# Side-chain swaps in a minibinder for a Brevibacillus JAB domain protein

The target is a JAB domain-containing protein from Brevibacillus, and the sequence used may be just one domain of it. The binder is a 69-residue miniprotein with three helices.

Target sequence: MFPDLLGEPFGFKHTKTCLDRKVAKRLLAEAKETFPLEYSALLVGHKASITGHIPMPSAHHTTDAFRWDGSAFFQALQIIRQRELQWLGVLHSHPTAPPVPSAADHRGWHYPQLGYWILGLAGDDPELRLYQWEGGSFLERTFQLYDSPLL

Starting binder: MFISPFELLKIFDKFFKILRDLSDSEFTKLMDYMPKVEESMDEDESEEEKIDKLSKKAESYIKKLIKEQ

This is the structural model for those sequences.
């Protein structure tokens, strides 16, 4: 029996969102390799624990929001199901902007179930922030980095 | 086709629970079908028209897969 494809990382009262440190390192490395272009990925795992990611080819349009290659998205859903994982969030990088949701994000991303992760690459120190859409706005949420077994 | 993540979520939000209940074969058929719908879209269609078509085709195909169980 497969789990629900769409997860609920904020739905566990006594469990904080956790991100595997190995995944965080890969996300940062891949985002830096894509710089100065925007990097995007789906974040996957179980319950509130992110254990993996799937990079998403993207394009930036002239006025506002980034876009995903639709075929890549459908392939990603297949991978998530095949690995018996759940989709827990979206990450995209801000090559020069602060790690804060944009006006376009406020107008379009109204999905409280998934985590909205922004990786800021401005300056020497990368900054990763987690947001949840709730009650008509983005609220910043805390998360923990953890070390998984070496496998 | 490059699509707004916001619109992709709107299309699949009502179907994610149903997708859990599809067999591996049915799920694979759906995921192979959706790119074909994208390829069939007219470049002259607005983004709204393309998204609406994708949504309607996904719903129709999911219903077909369930009926064939």
């Amino acid at each position: 029996m497969f789990p629900d494809l769409l997860g609920e990382p904020f739905g566990f009262k006594h469990t904080k969102t956790c991100l595997d440190r190995k995944v965080a390192k890969r996300l940062l490395a891949e985002a830096k390799e894509t710089f100065p272009l925007e990097y995007s990925a789906l974040l996957v795992g179980h319950k509130a624990s992110i254990t993996g990611h799937i990079p998403m080819p993207s394009a930036h349009h002239t006025t506002d929001a980034f876009r995903w290659d639709g075929s890549a998205f459908f392939q990603a859903l297949q991978i998530i199901r095949q690995r018996e994982l759940q989709w827990l969030g979206v990450l995209h990088s801000h090559p020069t902007a602060p790690p804060v949701p944009s006006a376009a994000d406020h107008r379009g991303w109204h999905y409280p179930q998934l985590g909205y992760w922004i990786l800021g690459l401005a300056g020497d120190d990368p900054e990763l922030r987690l947001y949840q859409w709730e009650g008509g706005s983005f609220l910043e949420r805390t998360f923990q980095l953890y070390d998984s077994p070496l496998l | 086709m490059f699509i707004s993540p916001f619109e992709l979520l709107k299309i699949f939000d009502k179907f994610f629970k149903i997708l859990r209940d599809l067999s591996d074969s049915e799920f694979t058929k759906l995921m192979d079908y959706m790119p074909k719908v994208e390829e069939s879209m007219d470049e002259d269609e607005s983004e709204e028209e393309k998204i609406d078509k994708l949504s309607k085709k996904a719903e129709s195909y999911i219903k077909k897969l369930i009926k064939e169980q």

The site on the target includes a helix running through F73, F74, L77, Q78 and R81, with the loop from F66 to D69 leading into it. Nearby lie W87 on a strand, W109, Y111 and L114 in another loop, and the N-terminal stretch from P3 to L6.

Every structure and binding outcome here is computed, and none is measured. Each variant is made from, and compared with, the best design so far, called the template. Swaps are always in the binder.

## L9I, F27L and E38A

The way I see it, this variant is a large loss for predicted binding. In the first helix, I9 trades the target's L114 for W68. In the second, F27 lies against target L77, Q78 and R81, but leucine reaches only R81, while A38 gives up a hydrogen bond to the target's S71 backbone. Thinner coverage of the target helix is a plausible cause, though simultaneous swaps cannot be judged separately.

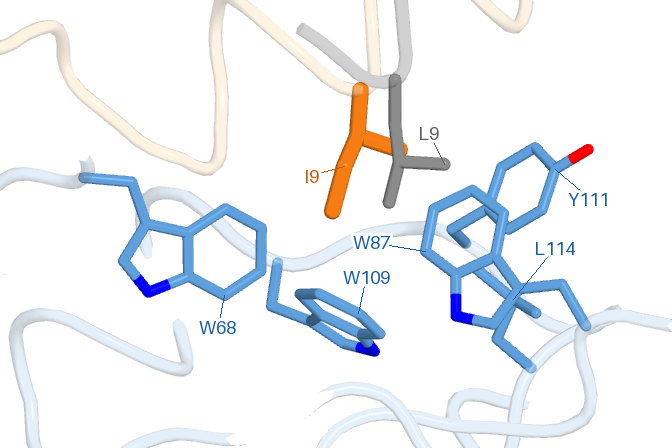
L9I beside target W68, W87, W109, Y111 and L114, with the old side chain gray, the new one orange and target residues blue. Throughout, dashed lines are the polar contacts of just the one model drawn; a bond that most other predictions lack is treated as absent in the text.

## F2Y, R20F and E47L

Here the swaps sharply lower predicted binding. Y2 keeps the phenylalanine's partners along the target's S58–A59 and R67–D69 stretches. The other changes remove salt bridges, from binder R20 to target D4 and from binder E47 to target R67. Nonpolar side chains cannot pair with those charges, which may explain the drop, even though binder E7 picks up R67.

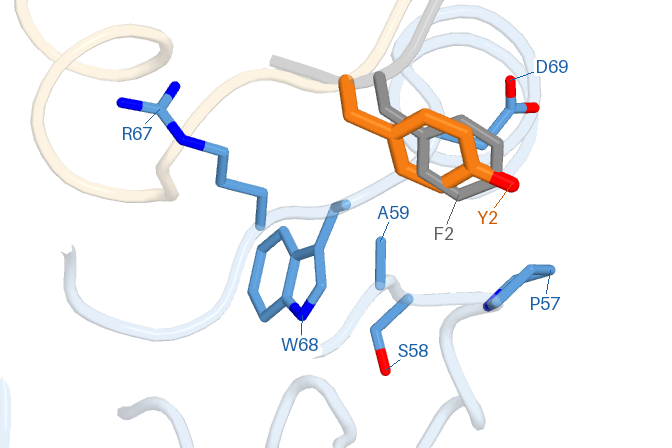
F2Y with target S58, A59, R67, W68 and D69.

## P5K, R20A and E38A

This trio appears detrimental to binding in the model. K5 keeps the proline's contacts with target F66 and W68 and adds hydrogen bonds to F66 and Y116. However, A20 loses the salt bridge to target D4, and A38 has no lasting partner. The gains apparently fail to cover the losses.

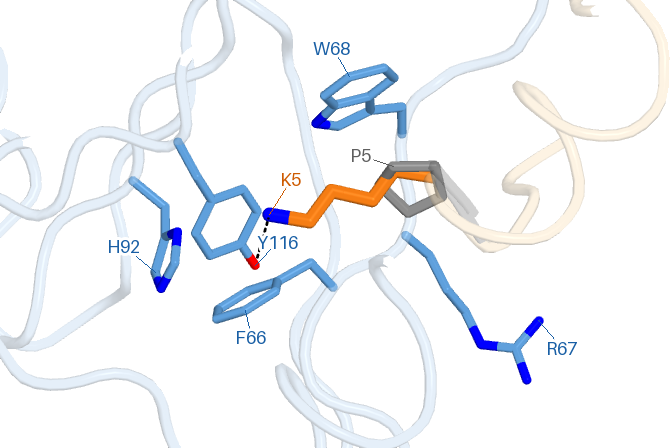
P5K near target F66, W68 and Y116.

## F16R

Honestly, the F16R mutant looks like an improvement in predicted binding. In the binder's first helix, F16 rests on target L5, L6 and W87. Arginine keeps L6 and forms a salt bridge with D4, while binder F12 shifts from the target's F73 and F74 to L5 and L6. This swap stands alone, so it earns the credit. Arginine probably suits the spot because its long stem can lie against leucine while its charged tip meets the aspartate. The variant becomes the template.

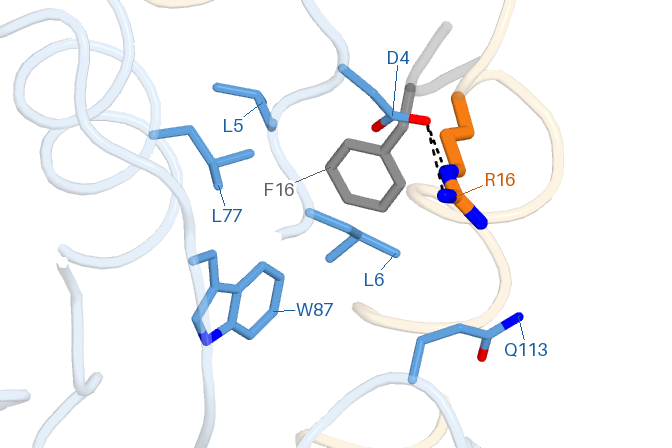
F16R among target D4, L5, L6 and W87.

## I3V, L9P and E47K

To my eye, these swaps are a heavy loss for predicted binding. V3 preserves the backbone hydrogen bond to target W68. P9 touches more target residues than leucine does, but proline lacks the amide hydrogen that a helix needs and may strain it. K47 replaces a salt bridge with a positive charge close to the target's positive R67.

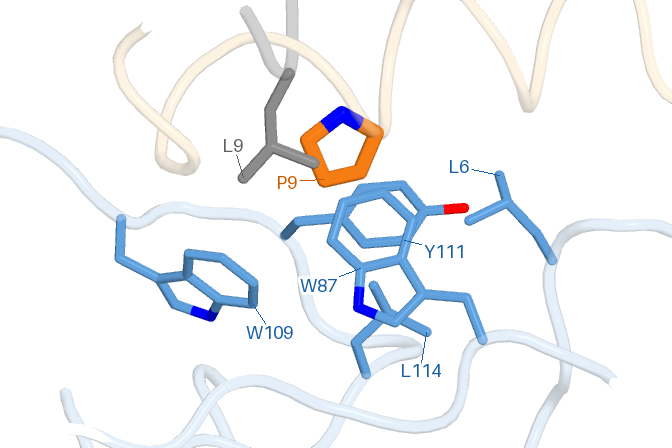
L9P facing target W87, W109, Y111 and L114.

## I3R, L19N and D24N

Here computed binding falls steeply. R3 and N19 retain backbone hydrogen bonds to target W68 and R81, respectively. At the start of the second helix, N24 turns a salt bridge with R81 into a neutral hydrogen bond. The lost charge may matter, as may removing hydrophobic side chains from the binder, but the contacts alone hardly explain so large a drop.

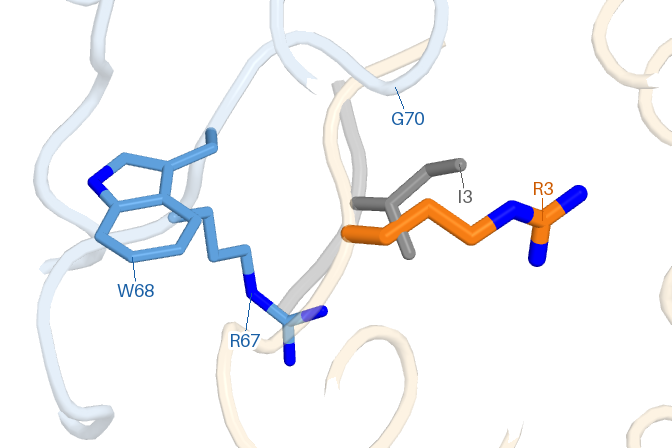
I3R beside target R67, W68 and G70.

## R16Q, D21V and E47D

This set appears harmful to predicted binding. Q16 only grazes target L6 and loses the salt bridge to D4, although binder R20 now makes one. Position 21 stays marginal to the interface, and D47 still pairs with target R67. The shorter, uncharged side chain at 16 is the likeliest culprit.

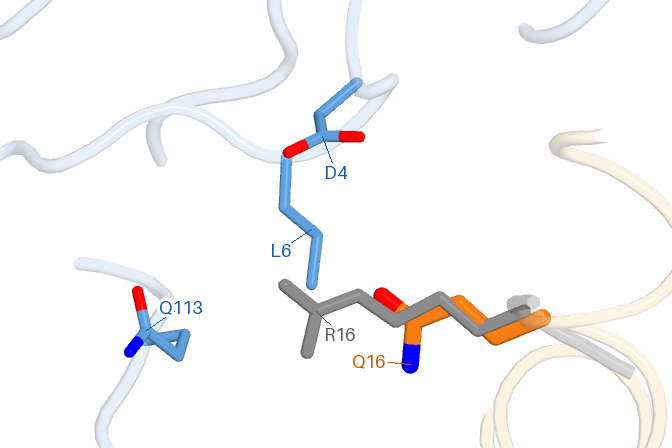
R16Q with target D4, L6 and Q113.

## R16F, D24Q and M34V

Honestly, this mutant looks like a long step backward in the prediction. F16 returns to target L5, L6 and W87 at the cost of the D4 salt bridge. Q24 loses the bridge to target R81, while V34 still touches target F74. Restoring phenylalanine undoes an earlier gain, and losing another charge pair probably compounds the damage.

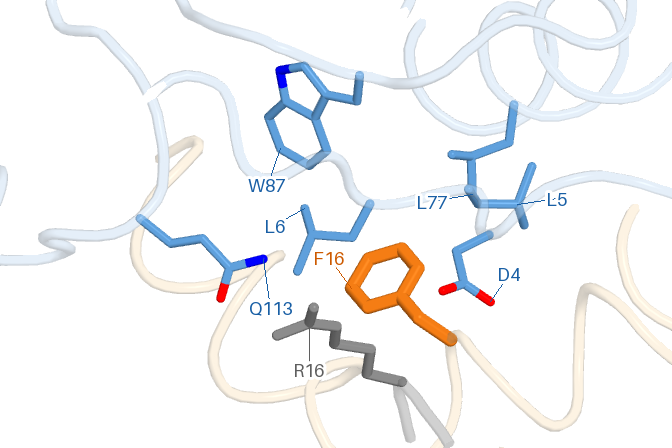
R16F among target D4, L5, L6 and W87.

## P5M, L9V and M31S

As I read it, this variant is a loss for modelled binding. M5 reaches target W109 and Y116, while the smaller V9 trades W109 for Y111. In the second helix, M31 spans target F74, L77 and Q78, whereas serine hydrogen-bonds to Q78 and leaves the other two. That bond may be poor payment for uncovering a hydrophobic patch.

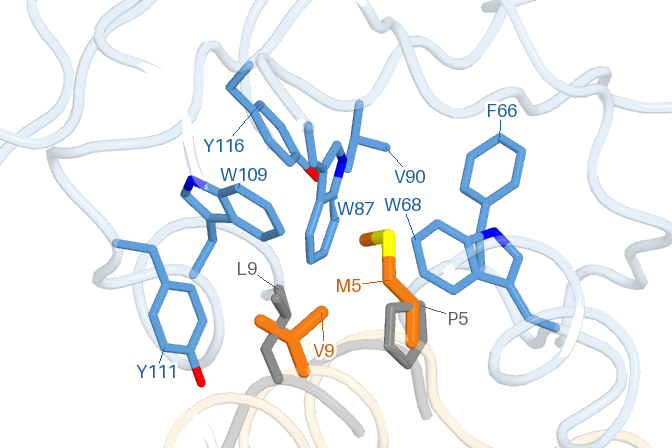
P5M and L9V near target F66, W68, W87, W109, Y111 and Y116.

## I3W, S4Q and L8Y

Here the swaps reduce expected binding. W3 loses the backbone hydrogen bond to target W68, Q4 only brushes target F66, and Y8 moves from W68 toward F74 while keeping F73. The bulkier side chains may prevent the binder's N-terminal segment from settling against the target loop.

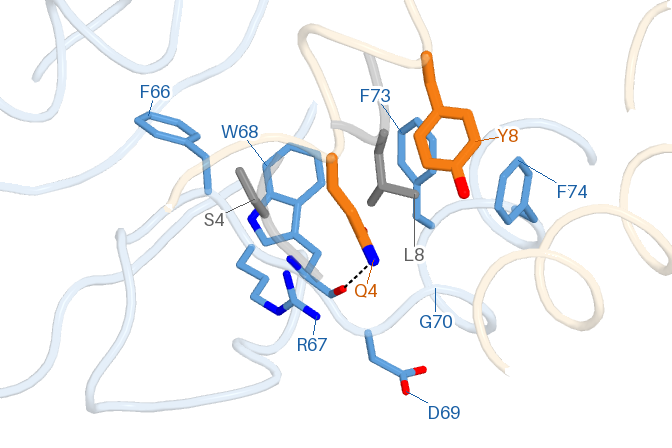
L8Y and S4Q with target F66, R67, W68, F73 and F74.

## M1N, T28D and K50V

These swaps appear inconsequential for predicted binding. N1 keeps the hydrogen bond to target G70, which uses only backbone atoms, and position 50 has no stable target partner before or after. D28 adds hydrogen bonds to target Q78 and Q82 without a net benefit, perhaps because water serves these polar groups equally well. The template stays.

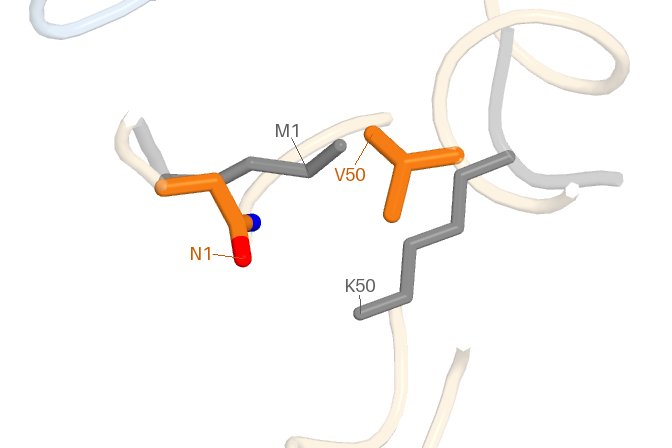
M1N and K50V, with no target residue near enough to draw.

## L9I, R20A and P35K

Honestly, this mutant looks like a step forward for predicted binding. I9 adds target W68 and Y111 to the leucine's W87 and W109, fitting a branched hydrocarbon among aromatic rings. K35 gives up the proline's contact with target F74 but hydrogen-bonds to Q75 and Q78. A20 makes little contact, yet in this template R20 has no salt bridge to lose, since binder R16 holds target D4.

L9I and R20A have each appeared in a losing variant, so company and background matter. All three swaps enter the template, with no way to divide the credit.

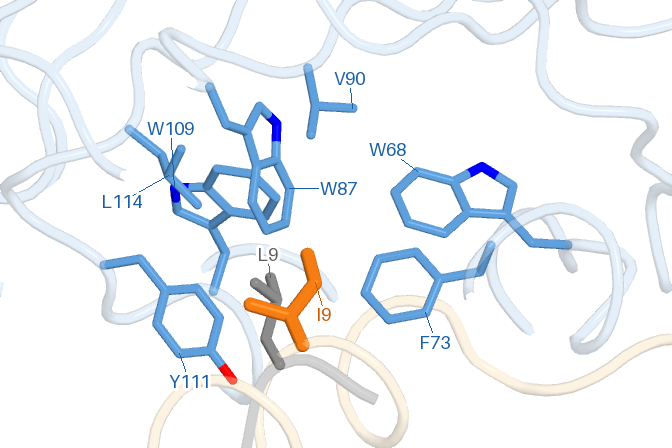
L9I surrounded by target W68, W87, W109 and Y111.

## F27I, M31E and E47Q

The way I see it, this combination is a major loss for computed binding. I27 lets go of target L5, L77 and R81. E31 abandons target F74, L77 and Q78 for a hydrogen bond to Q75, and Q47 touches target R67 without a salt bridge. Losing hydrophobic cover on the target helix again accompanies a worse result, and probably contributes to it.

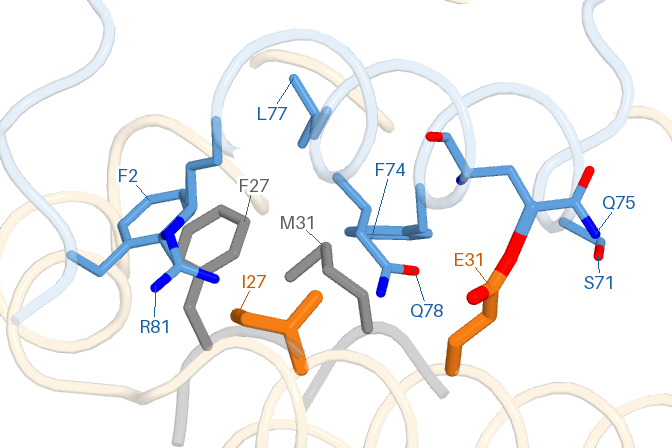
F27I and M31E along target F74, Q75, L77, Q78 and R81.

## K10D, F12Y and D13M

Here the swaps, all in the first helix, raise predicted binding. D10 hydrogen-bonds to target Y111 and lies against it, where lysine offers only a backbone bond. Y12 keeps target L5, L6 and W87, loses L77 and gains a hydrogen bond to D4. Position 13 goes from having no steady partner to nestling against target L6, Y111 and L114, a nonpolar surface that should suit methionine better than aspartate. All three are carried forward as a group.

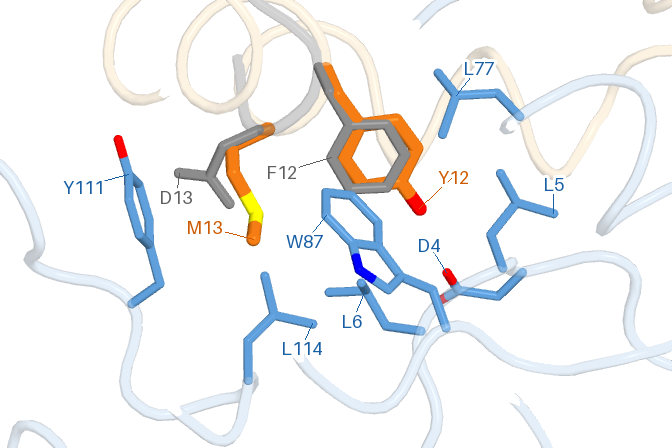
F12Y and D13M with target D4, L5, L6, W87, Y111 and L114.

## L8W, D10W and M13L

This variant appears strongly detrimental to binding in the model. W8 adds contacts with target D69 and F74, but W10 loses the hydrogen bond to target Y111, and L13 no longer reaches target L6 or L114. Binder F2 also slips off target S58 and A59. Leucine may lack methionine's reach, and the large ring at 8 may displace its neighbours.

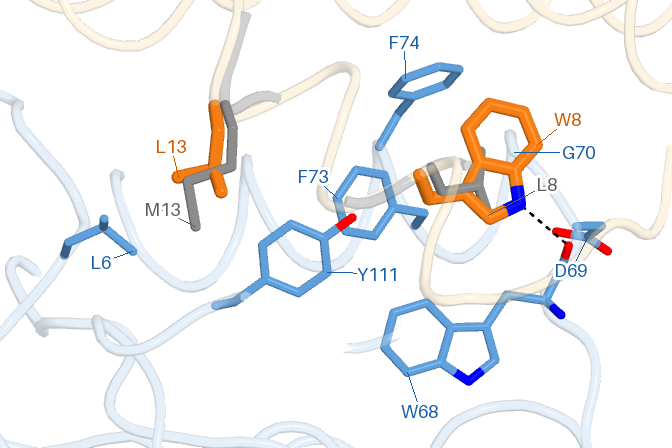
L8W and M13L near target L6, W68, F73, F74 and Y111.

## F2T, I9Y and E47D

Honestly, this mutant looks like a step backward for predicted binding. T2 hydrogen-bonds to target R67 but loses S58 and D69. Y9 gains target L114 and a hydrogen bond to Q113 while leaving W68 and W109. D47 retains the R67 salt bridge. New polar bonds seem not to make up for the lost packing.

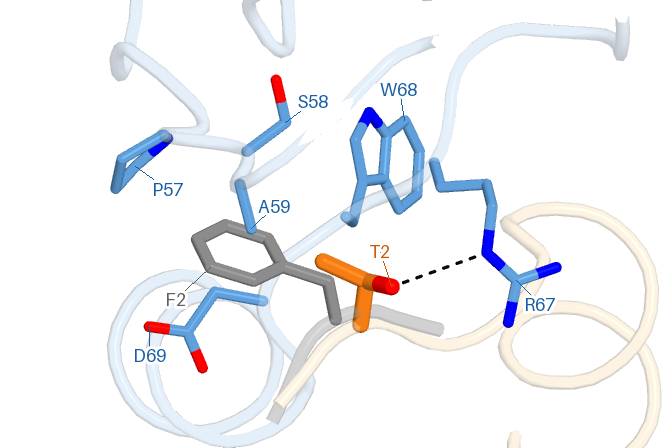
F2T beside target S58, A59, R67, W68 and D69.

## D24Q, E38A and L54R

In my reading, these swaps are a loss for expected binding. Q24 has only a neutral hydrogen bond to target R81. A38 removes a negative charge near target D69 but also the bond to the S71 backbone. In the third helix, R54 loses the leucine's contact with target F74. Each swap surrenders something, so any could be responsible.

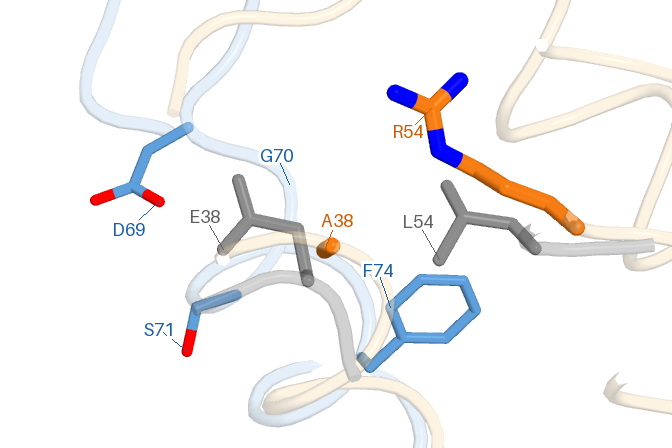
E38A and L54R with target D69, G70, S71 and F74.

## S23T

Here S23T keeps predicted binding steady. Serine and threonine alike only skim target R81 from the loop between the binder's first two helices, so the extra methyl group seems to have little to act on. The template is unchanged.

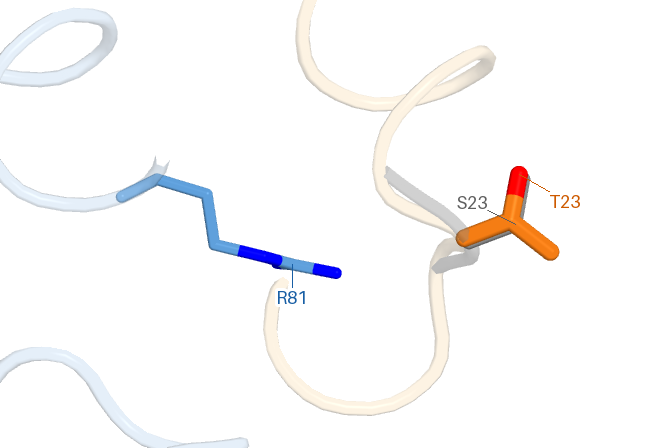
S23T next to target R81.

## The resulting design

The best design overall is the template produced by K10D, F12Y and D13M, which also carries F16R, L9I, R20A and P35K. Its predicted binding is far better than the starting binder's, and its modelled interface is confident.

Final binder: MFISPFELIDIYMKFRKILADLSDSEFTKLMDYMKKVEESMDEDESEEEKIDKLSKKAESYIKKLIKEQ

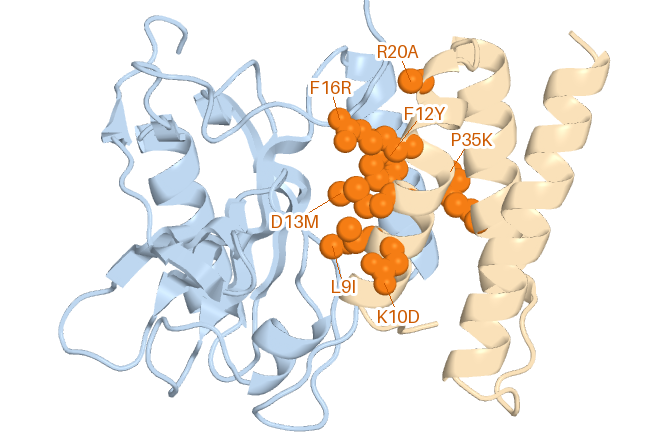
The whole final complex, with the target pale blue, the binder pale orange and side chains that differ from the start as orange spheres.

## What this target wants

The predictions favor a first helix with medium-sized hydrophobic side chains against the target's aromatic rings: L8 on W68 and F73, I9 among W68, W87, W109 and Y111, and M13 reaching L6, Y111 and L114. Polar groups belong beside them, with binder D10 at target Y111, and binder Y12 and R16 at target D4. Arginine at 16 is the only gain shown by a swap on its own, so the other preferences are less certain.

Elsewhere, the predictions favor keeping binder F2 against the target loops, with backbone hydrogen bonds from positions 1 and 3 to target G70 and W68. Binder F27 and M31 supply large hydrophobic side chains for the target helix around F74 and L77, while K35 and E38 bond to its polar groups. Acidic residues at binder positions 24 and 47 complement target R81 and R67.

The changes to avoid, judging from variants with poorer predicted binding, are removing those charge pairs, shrinking position 27, making 31 polar, putting proline at 9, and crowding 3 or 8 with large rings. Extra hydrogen bonds generally do not rescue a variant that gives up hydrophobic packing to make them.